Researcher: What surface of the target does this nanobody cover?

Modeller: A largely nonpolar patch formed by helices, with neighbouring loops and a strand, on a DUF4250 domain-containing protein from Bacteroidales. Every structure and binding outcome here is computed, not measured.

Researcher: The target sequence is: MTLFSLRSDFFNLYLNTMELPKDPMMLYSVINMKLRDNYKSLDELCKKEDVERASIEKQLATAGFEYSPEHNKFW

The starting nanobody is: QVQLVESGGGMVQPGGSLRLSCAASGFTGGVSASAWVRRAPGKGPEWVSTIRYRSGKTYYADSVKGRFTISRDNAKNTLYLQMNSLKPEDTALYYCLRITDYYDGDRQSQIIYWGQGTQVTVSS

Predicted starting complex, target first:
């Protein structure tokens, strides 16, 4: 059982890059994994990864996902 | 065990229509959202559409707005994608996704399940 449910063929796209995915569903999966494992907040993630929070939120909101500070994840 | 099975793909001429289905079985947890993602040959995944379970609210990629409609039949536990006015650039393997909530004592987690995909080919 994989907790991320990320298909291995899609996951390999990120192994050779330092950038976050442009596709909203891949971004959703990667961001939630990082928030679960590495960062205590979206602000911390954005600061450490040198990405703009508004850009992440906008991309995920267009696909129907919004950040929950209470649960520290998009849903 | 849990399964997502897509069907309804095939070959169609430009301007044609197809209706994709995704039957879910074996799931015991709650669903928060379902989605369609597609992958064209030689390209990465491209999100197509999302439906939120509780609200019924729908979302579409700009490339498919006005042509595609996502829907669910809760009684049949089946997700649909109605695709109209199909174009050659819609040619791809279409995956259905089910996003489930799962509670691990202290934390609520989500698991994304993927189907095996159904092929859509649009050419004259």
């Amino acid at each position: 059982m994989t907790l991320f449910s990320l298909r291995s063929d899609f996951f390999n796209l990120y192994l050779n890059t330092m950038e976050l995915p442009k596709d909203p569903m891949m971004l959703y999966s990667v961001i939630n994994m990082k928030l679960r494992d590495n960062y205590k907040s979206l602000d911390e993630l954005c600061k450490k990864e040198d990405v703009e929070r508004a850009s992440i939120e906008k991309q995920l909101a267009t696909a129907g996902f919004e950040y929950s500070p209470e649960h520290n994840k998009f849903w | 065990q849990v399964q997502l099975v897509e069907s309804g793909g095939g070959m169609v001429q430009p301007g044609g229509s197809l209706r994709l289905s995704c039957a879910a079985s074996g799931f015991t947890g709650g669903v928060s959202a379902s989605a369609w993602v597609r992958r064209a040959p030689g390209k990465g995944p491209e999100w197509v559409s999302t439906i939120r379970y509780r609200s019924g609210k729908t979302y579409y990629a700009d490339s498919v707005k006005g042509r595609f409609t996502i829907s669910r039949d809760n009684a049949k536990n089946t997700l649909y994608l109605q695709m109209n006015s199909l174009k050659p650039e819609d040619t791809a393997l279409y995956y259905c996704l089910r996003i489930t909530d799962y509670y691990d004592g202290d934390r609520q987690s989500q698991i994304i399940y993927w189907g095996q995909g159904t092929q859509v080919t649009v050419s004259s």

Numbering runs sequentially along each chain, not by an antibody scheme, and each step is compared with the running best. What happens with S109D and Q110M in the binder's CDR3?

Modeller: Predicted binding is improved, and both changes carry forward. S109 only grazes target K73, whereas D109 forms a salt bridge with it. Position 110 trades a hydrogen bond to target Y28 for a light touch on N32. The charge pair may explain the gain, but neither change is tested alone.

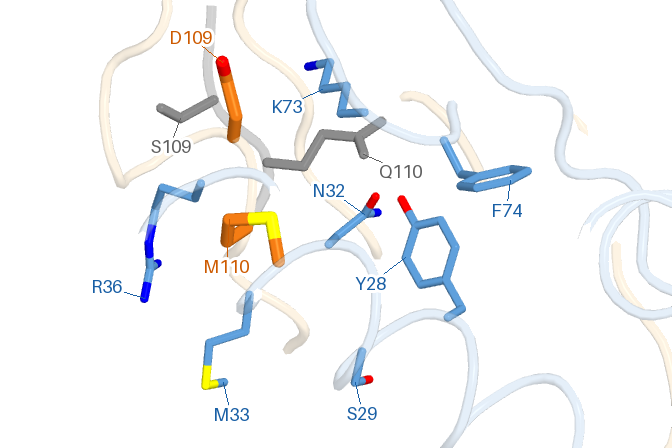
S109D and Q110M near target Y28, N32 and K73, with old side chains gray, new ones orange and target residues blue. These views use one predicted model apiece and draw its polar contacts as dashes; the text counts only contacts that most of the models share.

Researcher: What about L97R, at the base of CDR3?

Modeller: It is predicted to be very harmful, so leucine stays. L97 rests against target M25, while the arginine variant has no reliable pose. A charge probably suits that greasy contact poorly.

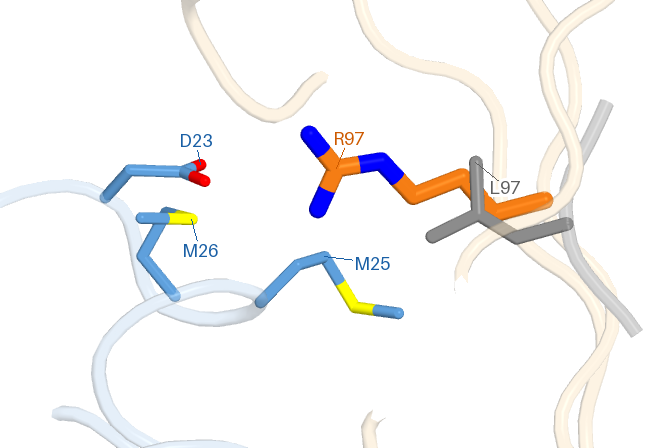
L97R near target D23, M25 and M26.

Researcher: And R54E in CDR2?

Modeller: Predicted affinity is higher, and E54 joins the running best. Neither residue touches the target consistently, so contacts don't explain why this charge reversal helps.

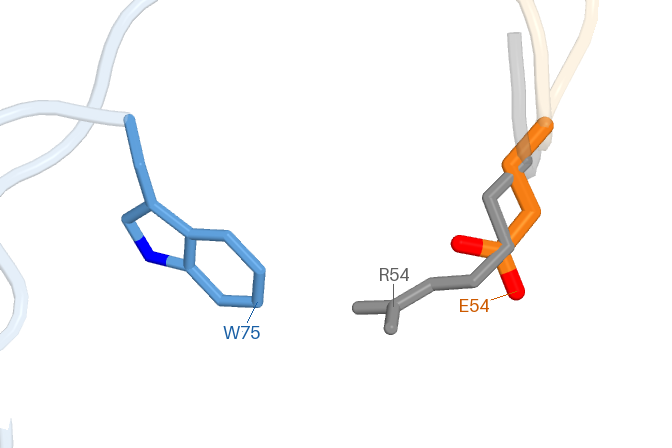
R54E shown with target W75.

Researcher: How does R107G in CDR3 fare?

Modeller: It underperforms in silico and is dropped. R107 lies against target R36 despite their like charges. Glycine loses that contact and may loosen the loop, and new packing by binder Y103 against target H71 and W75 apparently doesn't compensate.

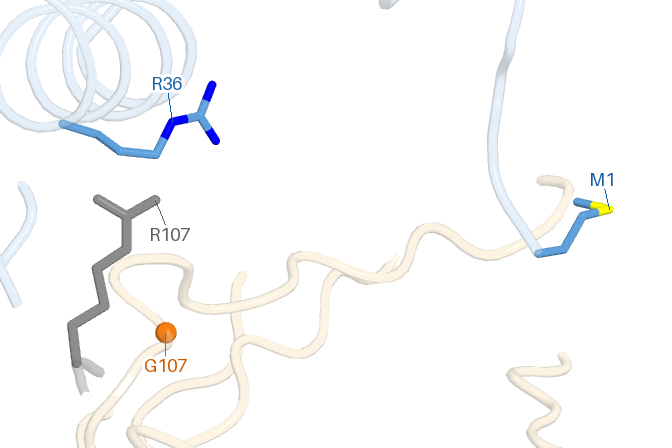
R107G shown with target M1 and R36.

Researcher: Suppose CDR3 takes I99V and D109W together?

Modeller: Predicted binding is sharply reduced, and neither is kept. Position 99 retains target F65 but exchanges M25 for Y28. D109, which now pairs with target R36, gives way to a ring lying against L35, R36 and K73. Binder A33, A35 and R107 also gain contacts. Losing the salt bridge may outweigh all this, though valine could share the blame.

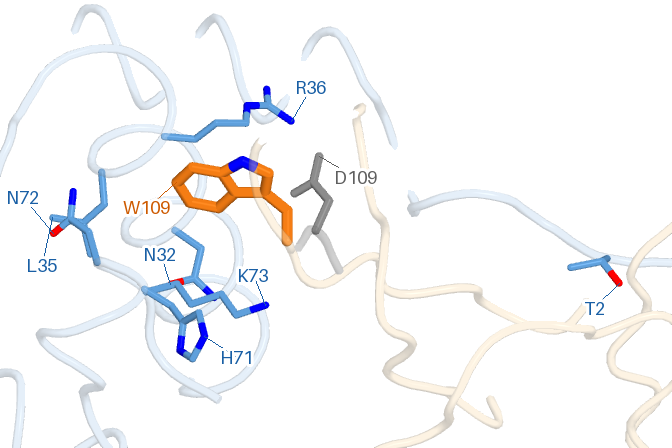
D109W near target L35, R36 and K73.

Researcher: What if L97R comes with R107Q?

Modeller: The pair is predicted to be severely damaging and is discarded. The old residues touch target M25 and R36 respectively, while the variant cannot be placed confidently. L97R does comparable harm alone, so this says little about glutamine.

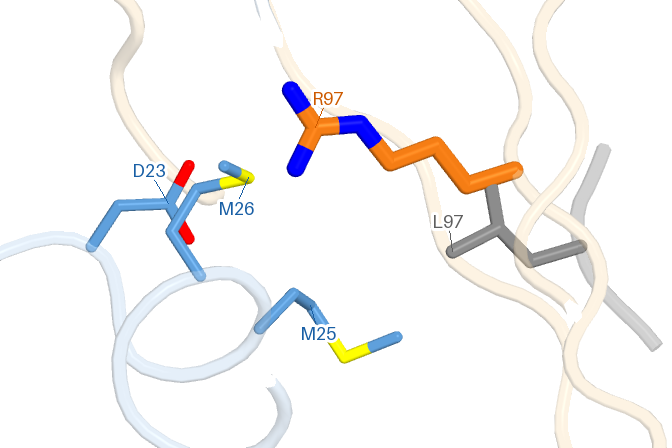
L97R with target D23, M25 and M26.

Researcher: And R52T in CDR2 with I111L in CDR3?

Modeller: Predicted affinity is far lower, so the running best stands. R52 hydrogen bonds to the target backbone at G64 and W75, while I111 has no stable partner. No dependable pose emerges. Threonine is probably too short for those bonds, but its effect isn't isolated.

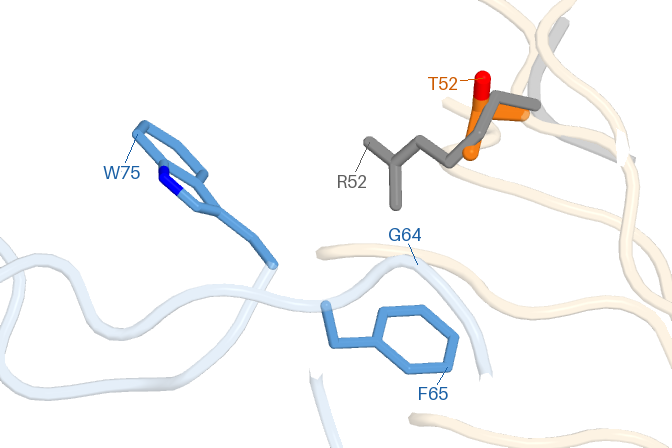
R52T near target G64, F65 and W75.

Researcher: What comes of T50P in CDR2 with R107T?

Modeller: This step underperforms badly in silico and is set aside. T50 hydrogen bonds to the backbone of target A63, and R107 leans on R36. The variant's placement is uncertain. Proline lacks the hydroxyl and could distort the binder's backbone, though either change may be responsible.

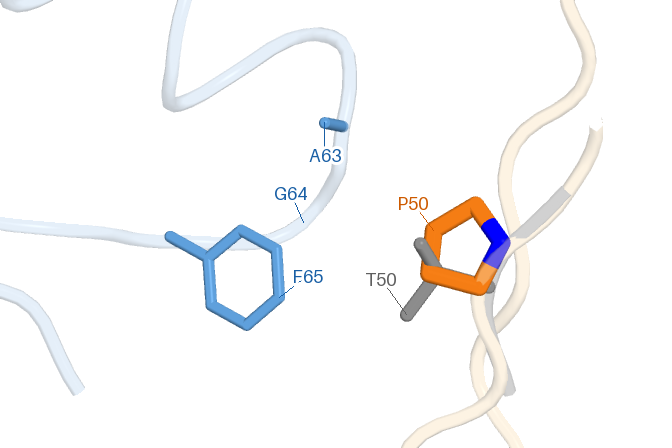
T50P overlaid on the earlier design's pose, near target A63, G64 and F65.

Researcher: How about T50A with I112W in CDR3?

Modeller: Together they are predicted to be very harmful, and both are dropped. Alanine cannot make threonine's bond to target A63, and tryptophan may crowd the spot where I112 meets target Y28 and S29. Without a trustworthy pose, both explanations remain inferences.

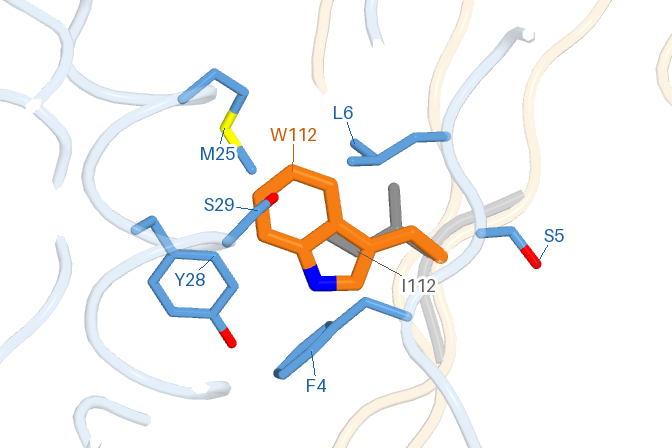
I112W overlaid on the earlier design's pose, near target S5, Y28 and S29.

Researcher: And Y59N in CDR2 with D109Q?

Modeller: Predicted binding is greatly reduced, with no convincing pose, so neither stays. The changes remove the ring covering target A63 and G64 and the charge that pairs with target R36. Either loss could matter.

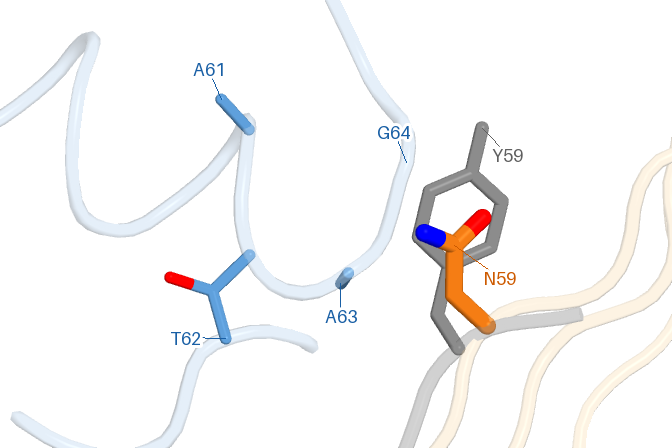
Y59N near target T62, A63 and G64.

Researcher: What does Y59T do alone?

Modeller: It is predicted to be highly damaging, and tyrosine is retained. The variant finds no reliable placement. A short side chain probably cannot replace a flat ring lying over the small target residues A63 and G64.

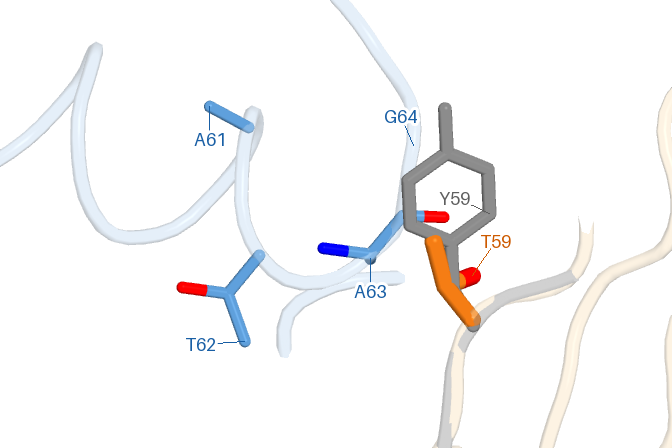
Y59T overlaid on the earlier design's pose, near target A63 and G64.

Researcher: What about Q108E in CDR3?

Modeller: It is predicted to be harmless, but brings no clear gain and isn't adopted. Glutamate keeps the hydrogen bond to target H71, while a backbone bond to K73 disappears at little apparent cost.

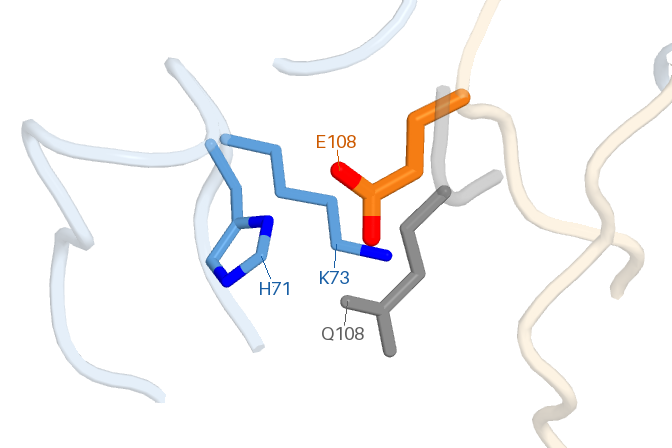
Q108E near target H71 and K73.

Researcher: And L97Q?

Modeller: Predicted affinity is much lower, and L97 remains. Like arginine, glutamine leaves the pose unresolved. Since it is neutral, charge alone can't explain both results: target M25 seems to need a nonpolar partner.

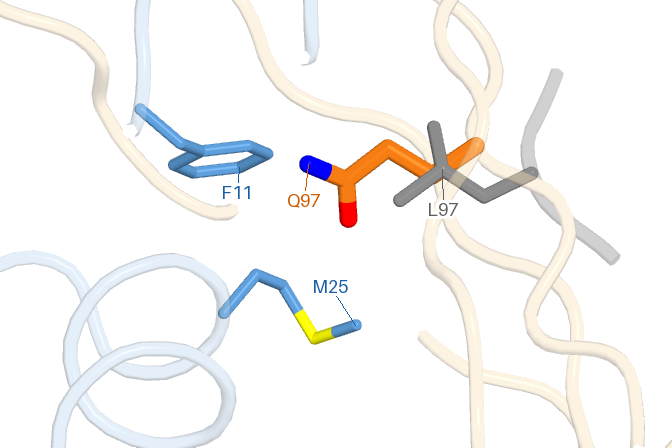
L97Q shown with target F11 and M25.

Researcher: How do D109Q and I112Y fare together?

Modeller: They underperform heavily in silico, with no credible pose, and are rejected. Glutamine gives up the salt bridge to target R36, and tyrosine may be too bulky for isoleucine's place against target Y28 and S29. Their effects can't be separated.

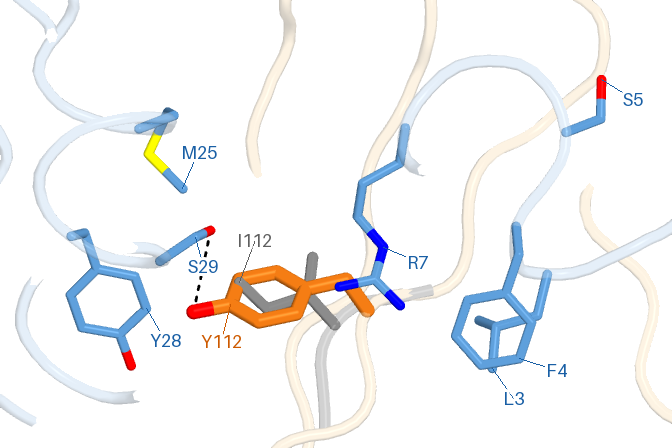
I112Y near target S5, Y28 and S29.

Researcher: What of R52W with R107Q?

Modeller: Predicted binding is steeply reduced, leaving the running best as it is. The arginines supply bonds to the target backbone at G64 and W75, and packing against R36. Tryptophan probably cannot reproduce those bonds, but the new pose is uncertain and glutamine may contribute.

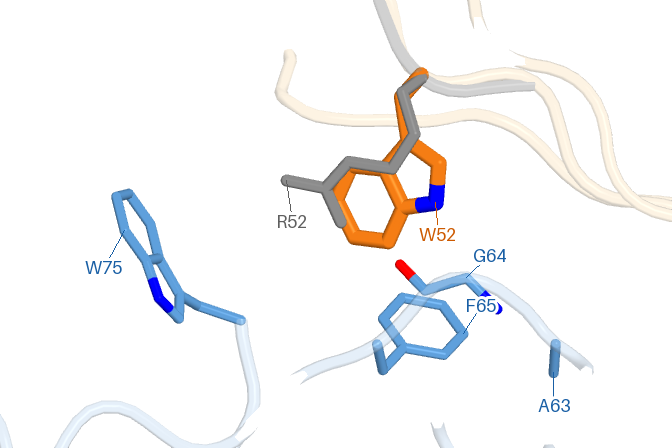
R52W overlaid on the earlier design's pose, near target G64 and W75.

Researcher: And D101P with I111N, both in CDR3?

Modeller: The pair is predicted to be advantageous, and both carry forward. Neither position holds a lasting target contact before or after, although binder Q108 gains packing against target W75. A change in loop shape or stiffness is plausible, but the contacts don't settle it.

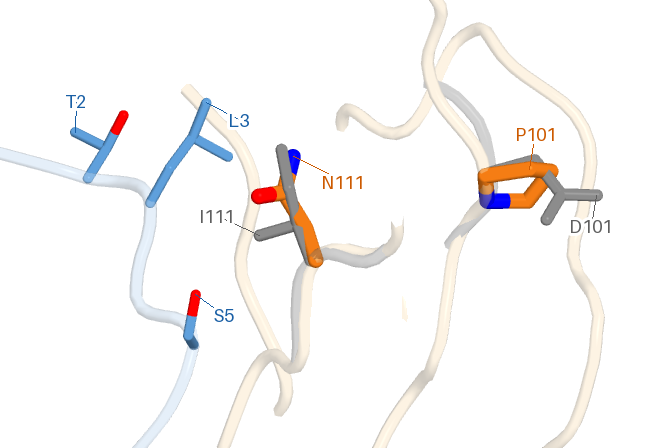
D101P and I111N shown with target T2, L3 and S5.

Researcher: What does I112V do?

Modeller: Predicted binding is essentially unchanged, and isoleucine stays. I112 touches target S5, Y28 and S29, whereas valine reaches only Y28. A compact branched side chain against that ring appears sufficient.

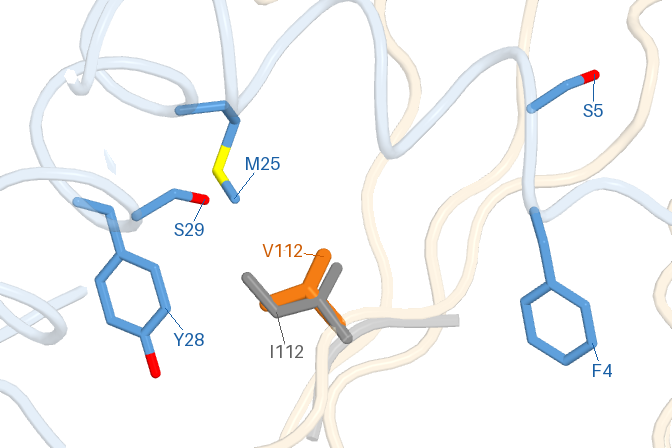
I112V near target S5, Y28 and S29.

Researcher: How about Q108L?

Modeller: It outperforms the running best in silico and is adopted. Glutamine now lies against target H71 and W75, while leucine touches only H71, and binder T50 loses its packing against target F65. Leucine may be easier to bury, but the contacts alone don't explain the gain.

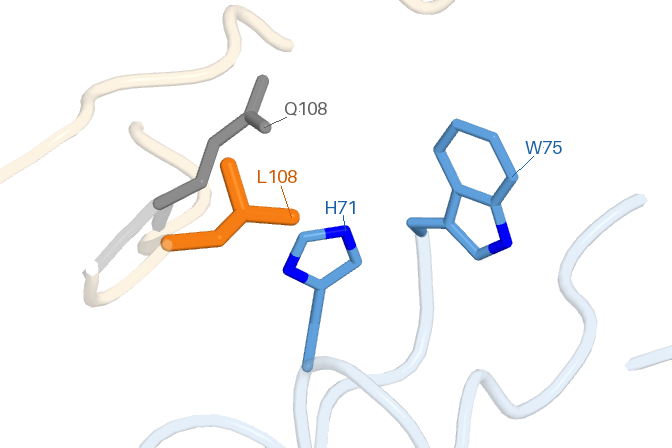
Q108L near target H71 and W75.

Researcher: And M110N?

Modeller: It is predicted to be very damaging, so methionine stays. M110 by now nestles against target K73 and W75. Asparagine instead hydrogen bonds to target Y28, and the pose shifts. That bond seems a poor substitute for nonpolar packing.

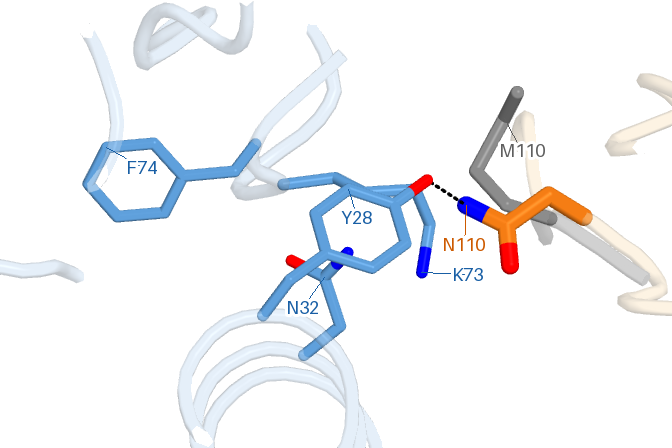
M110N, with the old binder overlaid on the new pose, near target Y28, N32 and K73.

Researcher: Which design is best overall?

Modeller: The one carrying R54E, D101P, Q108L, S109D, Q110M and I111N. It far outperforms the start in silico, with a confidently predicted interface. Its sequence is: QVQLVESGGGMVQPGGSLRLSCAASGFTGGVSASAWVRRAPGKGPEWVSTIRYESGKTYYADSVKGRFTISRDNAKNTLYLQMNSLKPEDTALYYCLRITPYYDGDRLDMNIYWGQGTQVTVSS

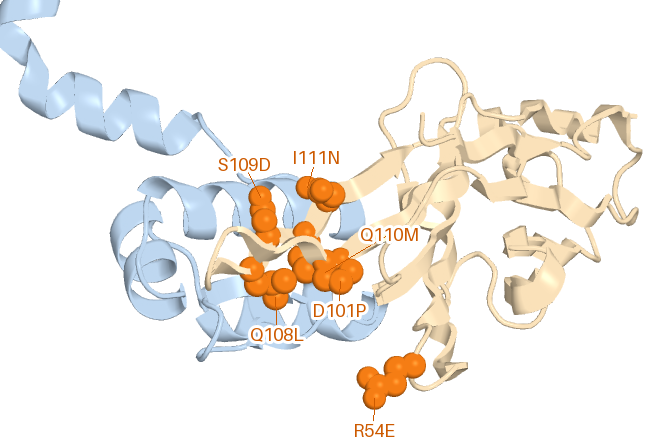
The whole final complex, with the target pale blue, the binder pale orange and side chains that differ from the start as orange spheres.

Researcher: So what does this target want from a binder?

Modeller: The predictions favor nonpolar cover for target M25 and M26, supplied by binder L97 and the untested framework residues V37, P45, W47 and W114. In CDR2, they favor the Y59 ring over target A63 and G64, with T50 and R52 hydrogen bonding to the target backbone, although those two are only changed alongside other positions.

In CDR3, they favor leucine at 108 against target H71, aspartate at 109 beside target R36, and methionine at 110 against target K73 and W75. Binder I99 covers target Y28 and F65, and either isoleucine or valine suits 112. Away from direct contact, E54 and the P101 and N111 pair are predicted to help.

The predictions argue against polar residues at 97, short ones at 59, glycine at 107 and asparagine at 110. Paired changes also suggest, less firmly, avoiding large aromatics at 112 and losing the negative charge at 109.